# Binding the Strands and Tail of a DUF1508 Protein

A protein tail that mixes hydrophobic and acidic residues poses an awkward chemical problem: a binder must cover the nonpolar side chains while leaving nearby charges and backbone groups with water or hydrogen-bond partners. The DUF1508 domain-containing protein of *Avrilella dinanensis* presented such a tail, with adjoining strands and loops, to a helical minibinder of 74 residues.

Target sequence: MATFVITKNAHGKYKLAYHDYKGTAIAVGGALESKEECFLVIDEFKQDFHRADISSLRTPKDQHYFQMQLDEEVIFKSRKFNTLLRMEKALEDFKKNFVPSEVLDFTENIFEPHT

Starting binder sequence: DEFFELSFFSTQEILELFRELLENLDYEGAEEILIRIQRHIENPEGYSEKQIKRMKRIRSFFSRMKENWIEDNQ

Predicted complex (target, then binder):
């Protein structure tokens, strides 16, 4: 099952990462001000994906990546891929599998006893 | 030879450690983290049902990452 992972950076901002069903990090979004915004961004993106603008981009080092925009705002930017084919396969996996994905929250200390 | 308690680290720190172990192809270290998570799941005193459910989901996620990493490096 594909998974959105929520983490918090050193500045207290919240980051999103999409992982495919094998656990490979494919794309990232954020930084957001709260965990609630992360859930809203994920829910909005699932509802509105049909109108998202998907761009295929190339770096000066001949690597490939995609990004996805809603209303001219970049929501997700992928990792860099060494070939166009690998990028395209990752994009197709994202498009197929992100709607049923679960969300994992790594911002809490779940191993602390009852607090 | 690191002795640590998972309860002394943020879940995100554990994720970062797990990724570092996989990047160094240290599958025994990665497996040790999975075993430690499983111990908490099997000894649930002091944890809510919600925490245990999250531990199970996180263990499953880490296990898939490790399997993928092994497969990709063969």
């Amino acid at each position: 099952m594909a998974t959105f992972v929520i983490t918090k950076n050193a500045h207290g901002k919240y980051k999103l990462a999409y992982h495919d069903y094998k656990g490979t990090a494919i794309a990232v979004g954020g930084a957001l001000e709260s965990k609630e915004e992360c859930f809203l961004v994920i829910d909005e993106f699932k509802q509105d994906f049909h109108r998202a603008d998907i761009s295929s981009l190339r770096t000066p080092k001949d690597q490939h990546y995609f990004q996805m925009q809603l209303d001219e705002e970049v929501i997700f930017k992928s990792r860099k891929f060494n070939t166009l084919l690998r990028m395209e396969k990752a994009l197709e996996d994202f498009k197929k599998n992100f709607v049923p994905s679960e969300v994992l929250d790594f911002t809490e200390n779940i191993f602390e006893p009852h607090t | 030879d690191e002795f640590f308690e998972l309860s002394f680290f943020s879940t995100q720190e554990i994720l970062e450690l797990f990724r570092e172990l996989l990047e160094n192809l240290d599958y025994e270290g990665a497996e040790e983290i999975l075993i430690r998570i499983q111990r908490h799941i099997e000894n649930p005193e002091g944890y809510s049902e919600k925490q245990i459910k999250r531990m199970k989901r996180i263990r499953s996620f880490f296990s898939r990452m490790k399997e993928n990493w092994i497969e990709d490096n063969q």

All structures and outcomes here reflect a computed view of the interface, not laboratory measurements.

In the starting model, binder Leu6, Ile14, Ile37, His40, Tyr47 and Met55 gathered around target Phe111, while binder Thr11, Leu15, Ile58, Phe61 and Phe62 covered target Phe106. The binder's third helix ran from the tail across the strands to the loop bearing target Lys22 and Gly23. Each round mutated the incumbent, the best binder so far, and was judged against it.

## The tail and the adjoining strands

Round 1 introduced R54Q in the third helix and was predicted to be advantageous. Binder Arg54 had formed a salt bridge with target Asp105 and rested against target Ile110. Glutamine gave up the bridge but kept the nonpolar contact. An exposed ion pair may barely repay the cost of shedding water and ordering a long side chain, although the contacts alone did not explain the gain. R54Q entered the incumbent.

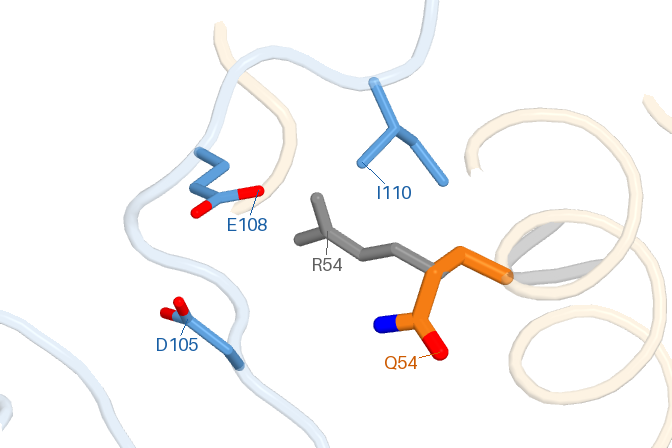
R54Q is shown with the old side chain in gray, the new one in orange, and target Asp105, Glu108 and Ile110 in blue. In every panel, a dashed line is a polar contact in that particular model; the text follows the consensus of the predictions, so the two can differ.

In round 2, R19I+E45D+Q54R+F62L was computed to be unfavorable. The restored binder Arg54 bonded to the backbone of target Asp105 and paired with target Glu108, while binder Ile19 and Asp45 made no lasting contact. Shrinking binder Phe62 to leucine removed its contact with target Phe106, and binder Met65 lost target Gly23. Both the lost aromatic packing and the reversal of round 1 plausibly contributed, and the set was discarded.

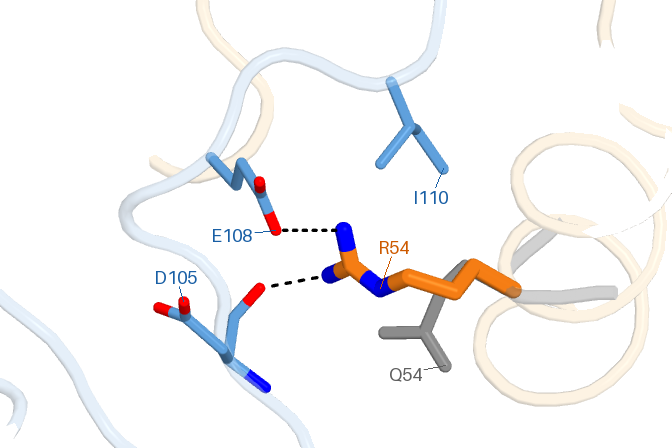
Q54R is shown beside target Asp105, Glu108 and Ile110.

Round 3 paired L6M+R64K and was predicted to be harmful. Methionine at binder loop position 6 still met target Phe111. In the third helix, binder Arg64 had grazed target Met1, Thr3, Tyr21 and Lys22, whereas lysine brushed only Tyr21. A more flexible side chain at position 6 or the shorter reach at 64 could have been responsible. The incumbent stood.

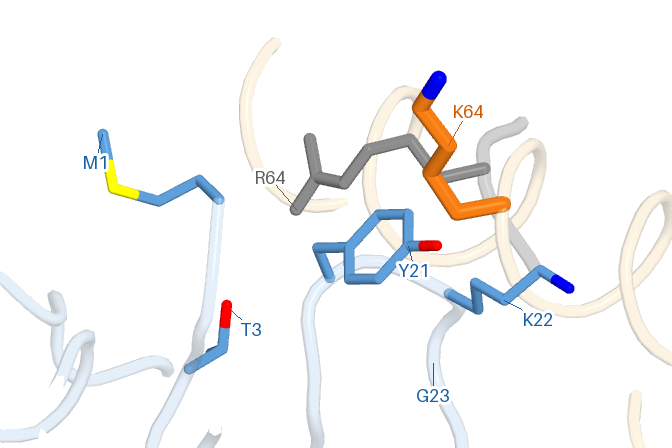
R64K is shown near target Met1, Thr3, Tyr21, Lys22 and Gly23.

For round 4, S10D+Q12Y+I14Y+R64F was predicted to be severely damaging. The binder could no longer be placed reliably, so its new contacts were unknown. In the incumbent's first helix, Gln12 had bonded to the backbone of target Lys8, and binder Ile14 had lain against target Phe111. Tyrosines may have crowded these sites, but their effects could not be separated from those of the other mutations. None was kept.

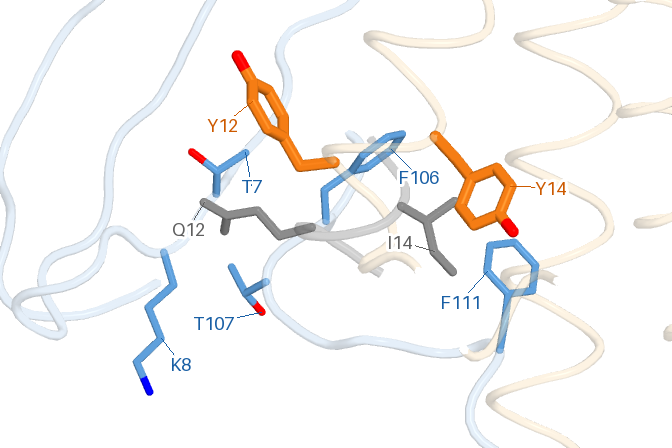
Q12Y+I14Y is shown with target Thr7, Lys8, Phe106, Thr107 and Phe111.

Round 5, E42D in the second helix, was predicted to be tolerated. Neither acid made a persistent target contact, and the shortening preserved the charge. Binder Arg64 gained a hydrogen bond to the backbone of target Tyr21 without evident benefit, and the incumbent remained.

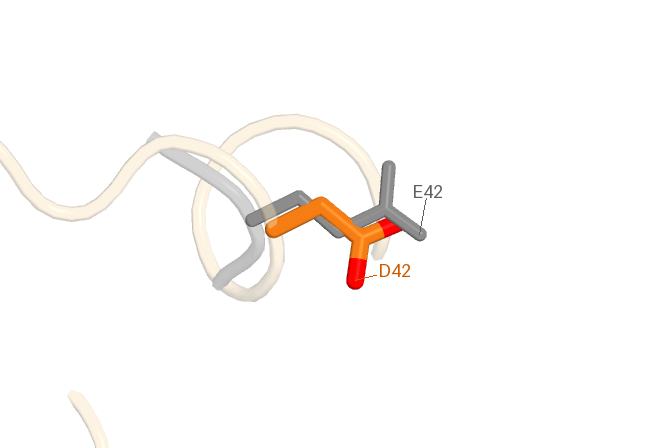
E42D is shown with no target residue close enough to draw.

## Around target Phe111 and Phe106

Round 6 combined Q12F+Y47L, which was computed to be strongly unfavorable and left no dependable model of the complex. Binder Tyr47, in the loop before the third helix, had bonded to the backbone of target Phe111 and lain along target Phe111, Glu112 and Pro113. Leucine lacks its ring and hydroxyl, just as phenylalanine lacks the amide of binder Gln12. Either loss could have mattered, and the pair was dropped.

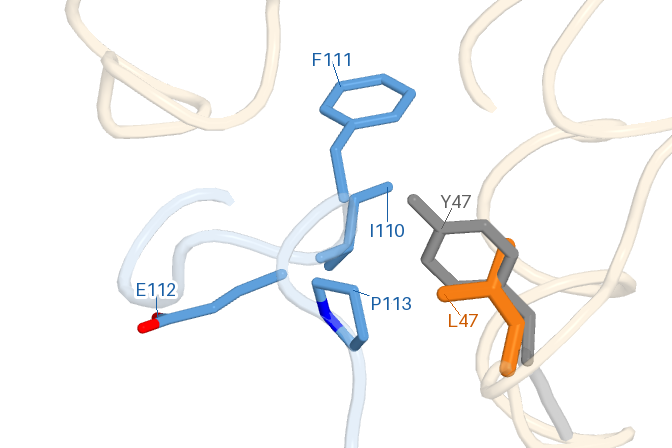
Y47L is shown beside target Ile110, Phe111, Glu112 and Pro113.

In round 7, S10H+Q54N+F61Y+N68D was predicted to be damaging. Binder Phe61 had spanned target Thr3, Val5, His19, Leu104 and Phe106. Tyrosine lost Val5 and His19, perhaps because its hydroxyl fitted poorly against the strands. Binder Asn54 bonded to the backbone of target Asp105 but left target Ile110, as did binder Ile58.

Binder Asp68 traded target Lys22 for Tyr21 and the Met1 backbone, and binder His10 only skimmed the tail. Although binder Ser7 and Phe9 gained backbone hydrogen bonds to target Asn109, the new polar contacts apparently did not offset the lost packing. The set was not retained.

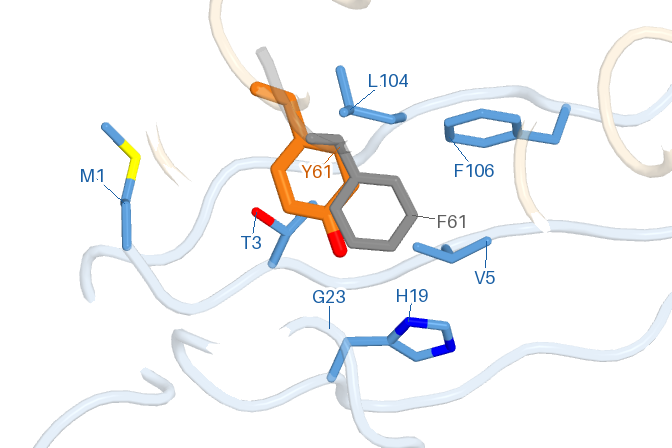
F61Y is shown among target residues including Thr3, Val5, His19, Leu104 and Phe106.

Round 8 brought Y47R+N68Y, predicted to be harmful. Binder Tyr68 touched target Lys22, as asparagine had. Binder Arg47 bonded to the backbone of target Phe111 and Glu112, but its packing shifted to target His114. Backbone-directed hydrogen bonds also vanished between binder Gly46 and target His114, and from binder Gln51 to target Ile110 and Glu112. This suggested that the ring at position 47 had helped position the tail for its neighbors, though that mutation was not tested alone. The incumbent was unchanged.

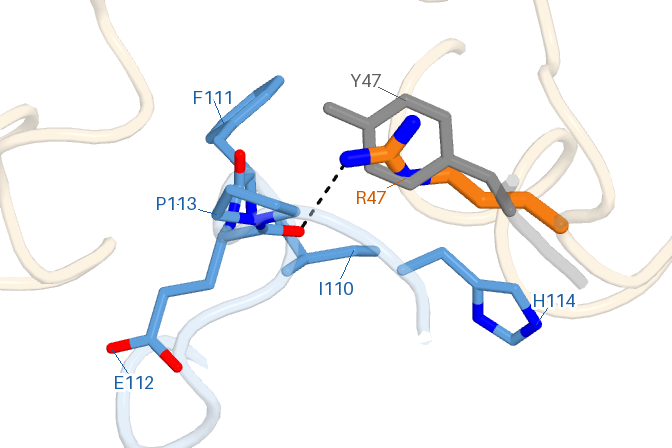
Y47R is shown along target Ile110 through His114, with the old binder laid onto the new pose.

Round 9 made the charge reversal E32R and was predicted to be harmless. This second-helix position did not engage the target with either charge, which probably explained the indifference. The mutation was not carried forward.

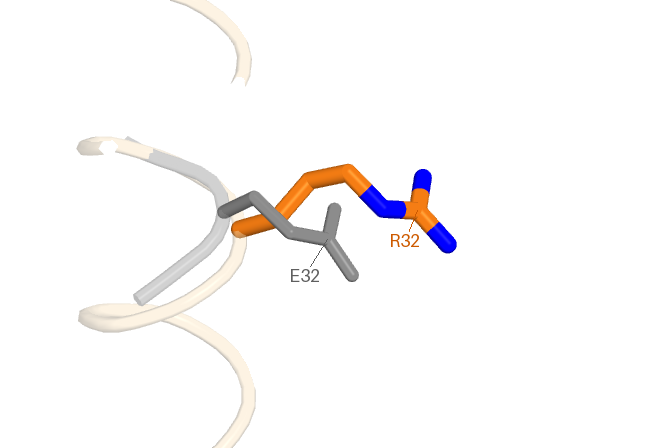
E32R is shown without target residues, none being near enough to draw.

In round 10, L6W+S10A+R57Q+F62H was computed to be highly unfavorable, and no trustworthy placement emerged. Binder Arg57 had paired with target Glu102, bonded to the backbone of target Val103 and leaned on target Leu104. Glutamine could not preserve that salt bridge. Histidine also made a partner of target Phe106 more polar, and tryptophan enlarged a partner of target Phe111. The cause could not be narrowed down, and the set was rejected.

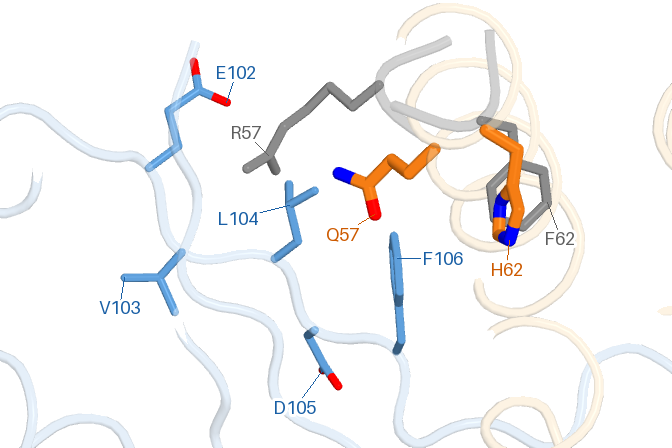
R57Q+F62H is shown along target Glu102 through Phe106.

## The rim of the interface and the flanking helices

Round 11 introduced L17M+R19I+L21R+K66F and was predicted to be helpful. Binder Arg19 had made glancing contact with target His19, but none of the new residues, in the first helix or at position 66 in the third, steadily touched the target. The contacts therefore offered no explanation, although altered packing within the binder was a possibility. All four mutations joined the incumbent.

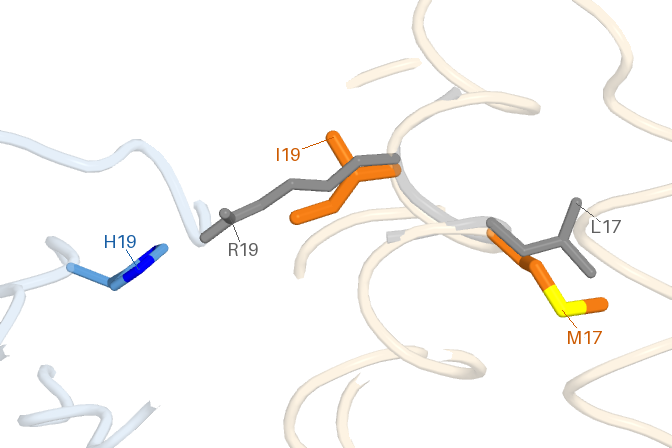
R19I+L17M is shown with target His19.

Round 12 tested R64K alone, and it was predicted to be tolerated. In this incumbent, binder Arg64 bonded to target Thr3 and the Met1 backbone and formed a salt bridge with target Glu102. Lysine kept only the Met1 bond, so the others seemed dispensable. This cast suspicion on L6M in round 3, though the background had since changed. Arginine stayed.

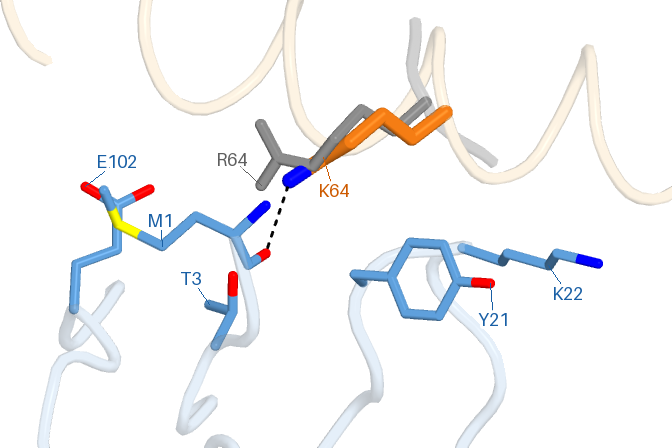
R64K is shown near target Met1, Thr3, Tyr21, Lys22 and Glu102.

In round 13, the loop mutation S48D was computed to be neutral. Aspartate reached target His114, whereas serine had lacked a regular partner. A contact so near the target's chain end may have been too exposed to matter, and the mutation was not adopted.

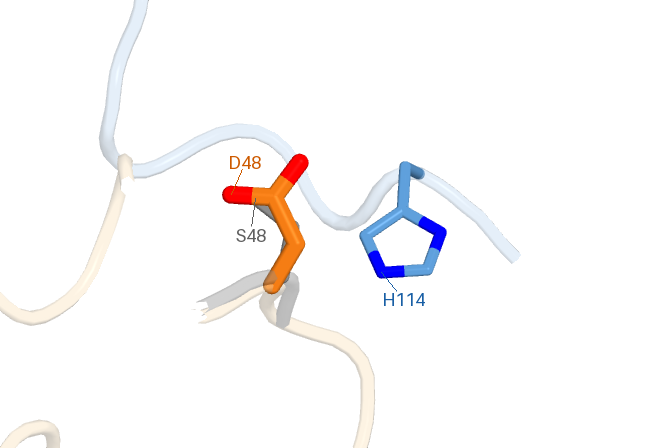
S48D is shown beside target His114.

Round 14 paired I14V+K50H and was computed to be favorable. Binder Val14 maintained contact with target Phe111 using a smaller branched side chain. In the third helix, where binder Lys50 had made no lasting contact, histidine lay against target Glu108 and hydrogen-bonded to it. Binder Gln51 also gained packing against target Ile110. A closer fit to the tail was a reasonable inference, but neither mutation could be credited alone. Both passed into the incumbent.

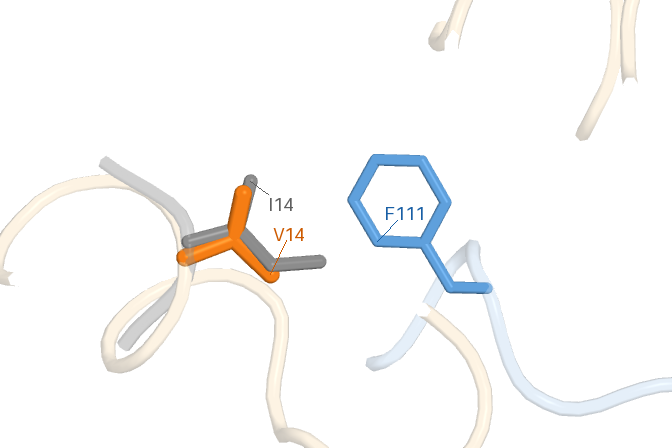
I14V is shown beside target Phe111.

Round 15, R36E, was predicted to be harmless. Like the earlier charge reversal in the second helix, it involved no sustained target contact before or after. The incumbent kept its arginine.

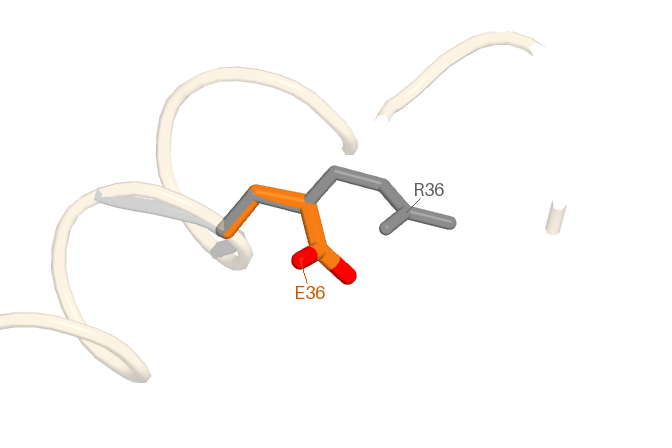
R36E is shown with no target residue within drawing distance.

In round 16, Q12L was predicted to be tolerated. Leucine lost the hydrogen bond to the backbone of target Lys8 and the packing against target Phe106, but still touched target Thr7 and Lys8 and kept the main-chain bond to Phe106. Binder Ser7 gained contact with target Pro113. The amide thus appeared dispensable, suggesting that rounds 4 and 6 had suffered from aromatic bulk here or from their other mutations. Glutamine was retained.

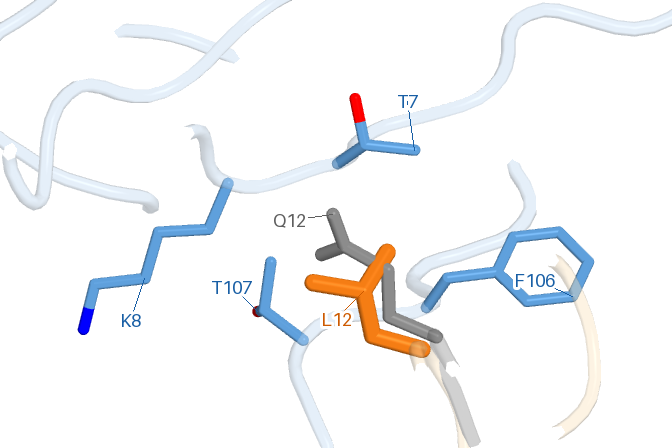
Q12L is shown with target Thr7, Lys8, Phe106 and Thr107.

Round 17 combined L15Y+F62Y+M65Q+N68E and was predicted to be very damaging. Yet most contacts persisted: the tyrosines met target Phe106, binder Gln65 met target Gly23, and binder Glu68 met target Lys22, although the hydrogen bond from position 68 to target Thr24 was lost. The contacts hardly explained so large a decline. Burying hydroxyls and an amide in place of nonpolar groups may have been costly. The incumbent stood.

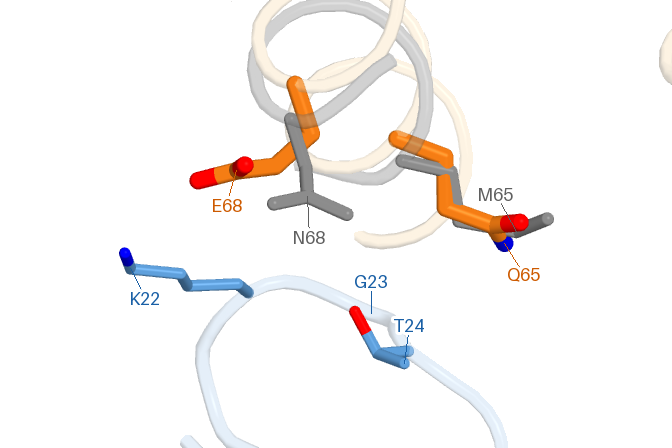
N68E+M65Q is shown beside target Lys22, Gly23 and Thr24.

## The interface as a whole

The best design was the incumbent from round 14, carrying I14V+L17M+R19I+L21R+K50H+R54Q+K66F. It was computed to be far more favorable than the start, with a confidently modelled interface.

Final binder sequence: DEFFELSFFSTQEVLEMFIERLENLDYEGAEEILIRIQRHIENPEGYSEHQIKQMKRIRSFFSRMFENWIEDNQ

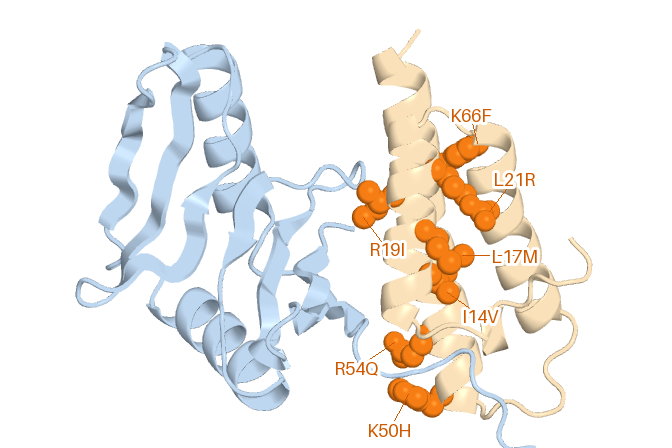
The final complex is shown with the target in pale blue, the binder in pale orange, and side chains that differ from the start as orange spheres.

The predictions favored nonpolar cover for the target's aromatic rings: binder Leu6, Val14, Ile37 and Met55 around target Phe111, and binder Leu15, Ile58, Phe61 and Phe62 around target Phe106, with Phe61 also spanning the strands. Binder Thr11, Gly46, Tyr47 and Gln51 held the tail's backbone through hydrogen bonds, and binder Arg57 supplied a positive partner for target Glu102. Several of these positions were never varied, so their roles rested on modelled contacts alone.

At binder position 54, glutamine against target Ile110 was preferred to arginine, the only gain traced to a single mutation. Binder His50, facing target Glu108, was favored together with Val14, and position 12 accepted glutamine or leucine. Charge reversals at binder positions 32 and 36 made little difference.

Although the evidence came from combined mutations, the predictions argued against aromatic bulk at binder positions 6, 12 and 14, against replacing Tyr47, Arg57 or Asn68, against shrinking Phe62, and against adding polar groups at positions 15, 61, 62 and 65. Overall, they favored a binder that kept the target's hydrophobic side chains covered and its tail backbone hydrogen-bonded.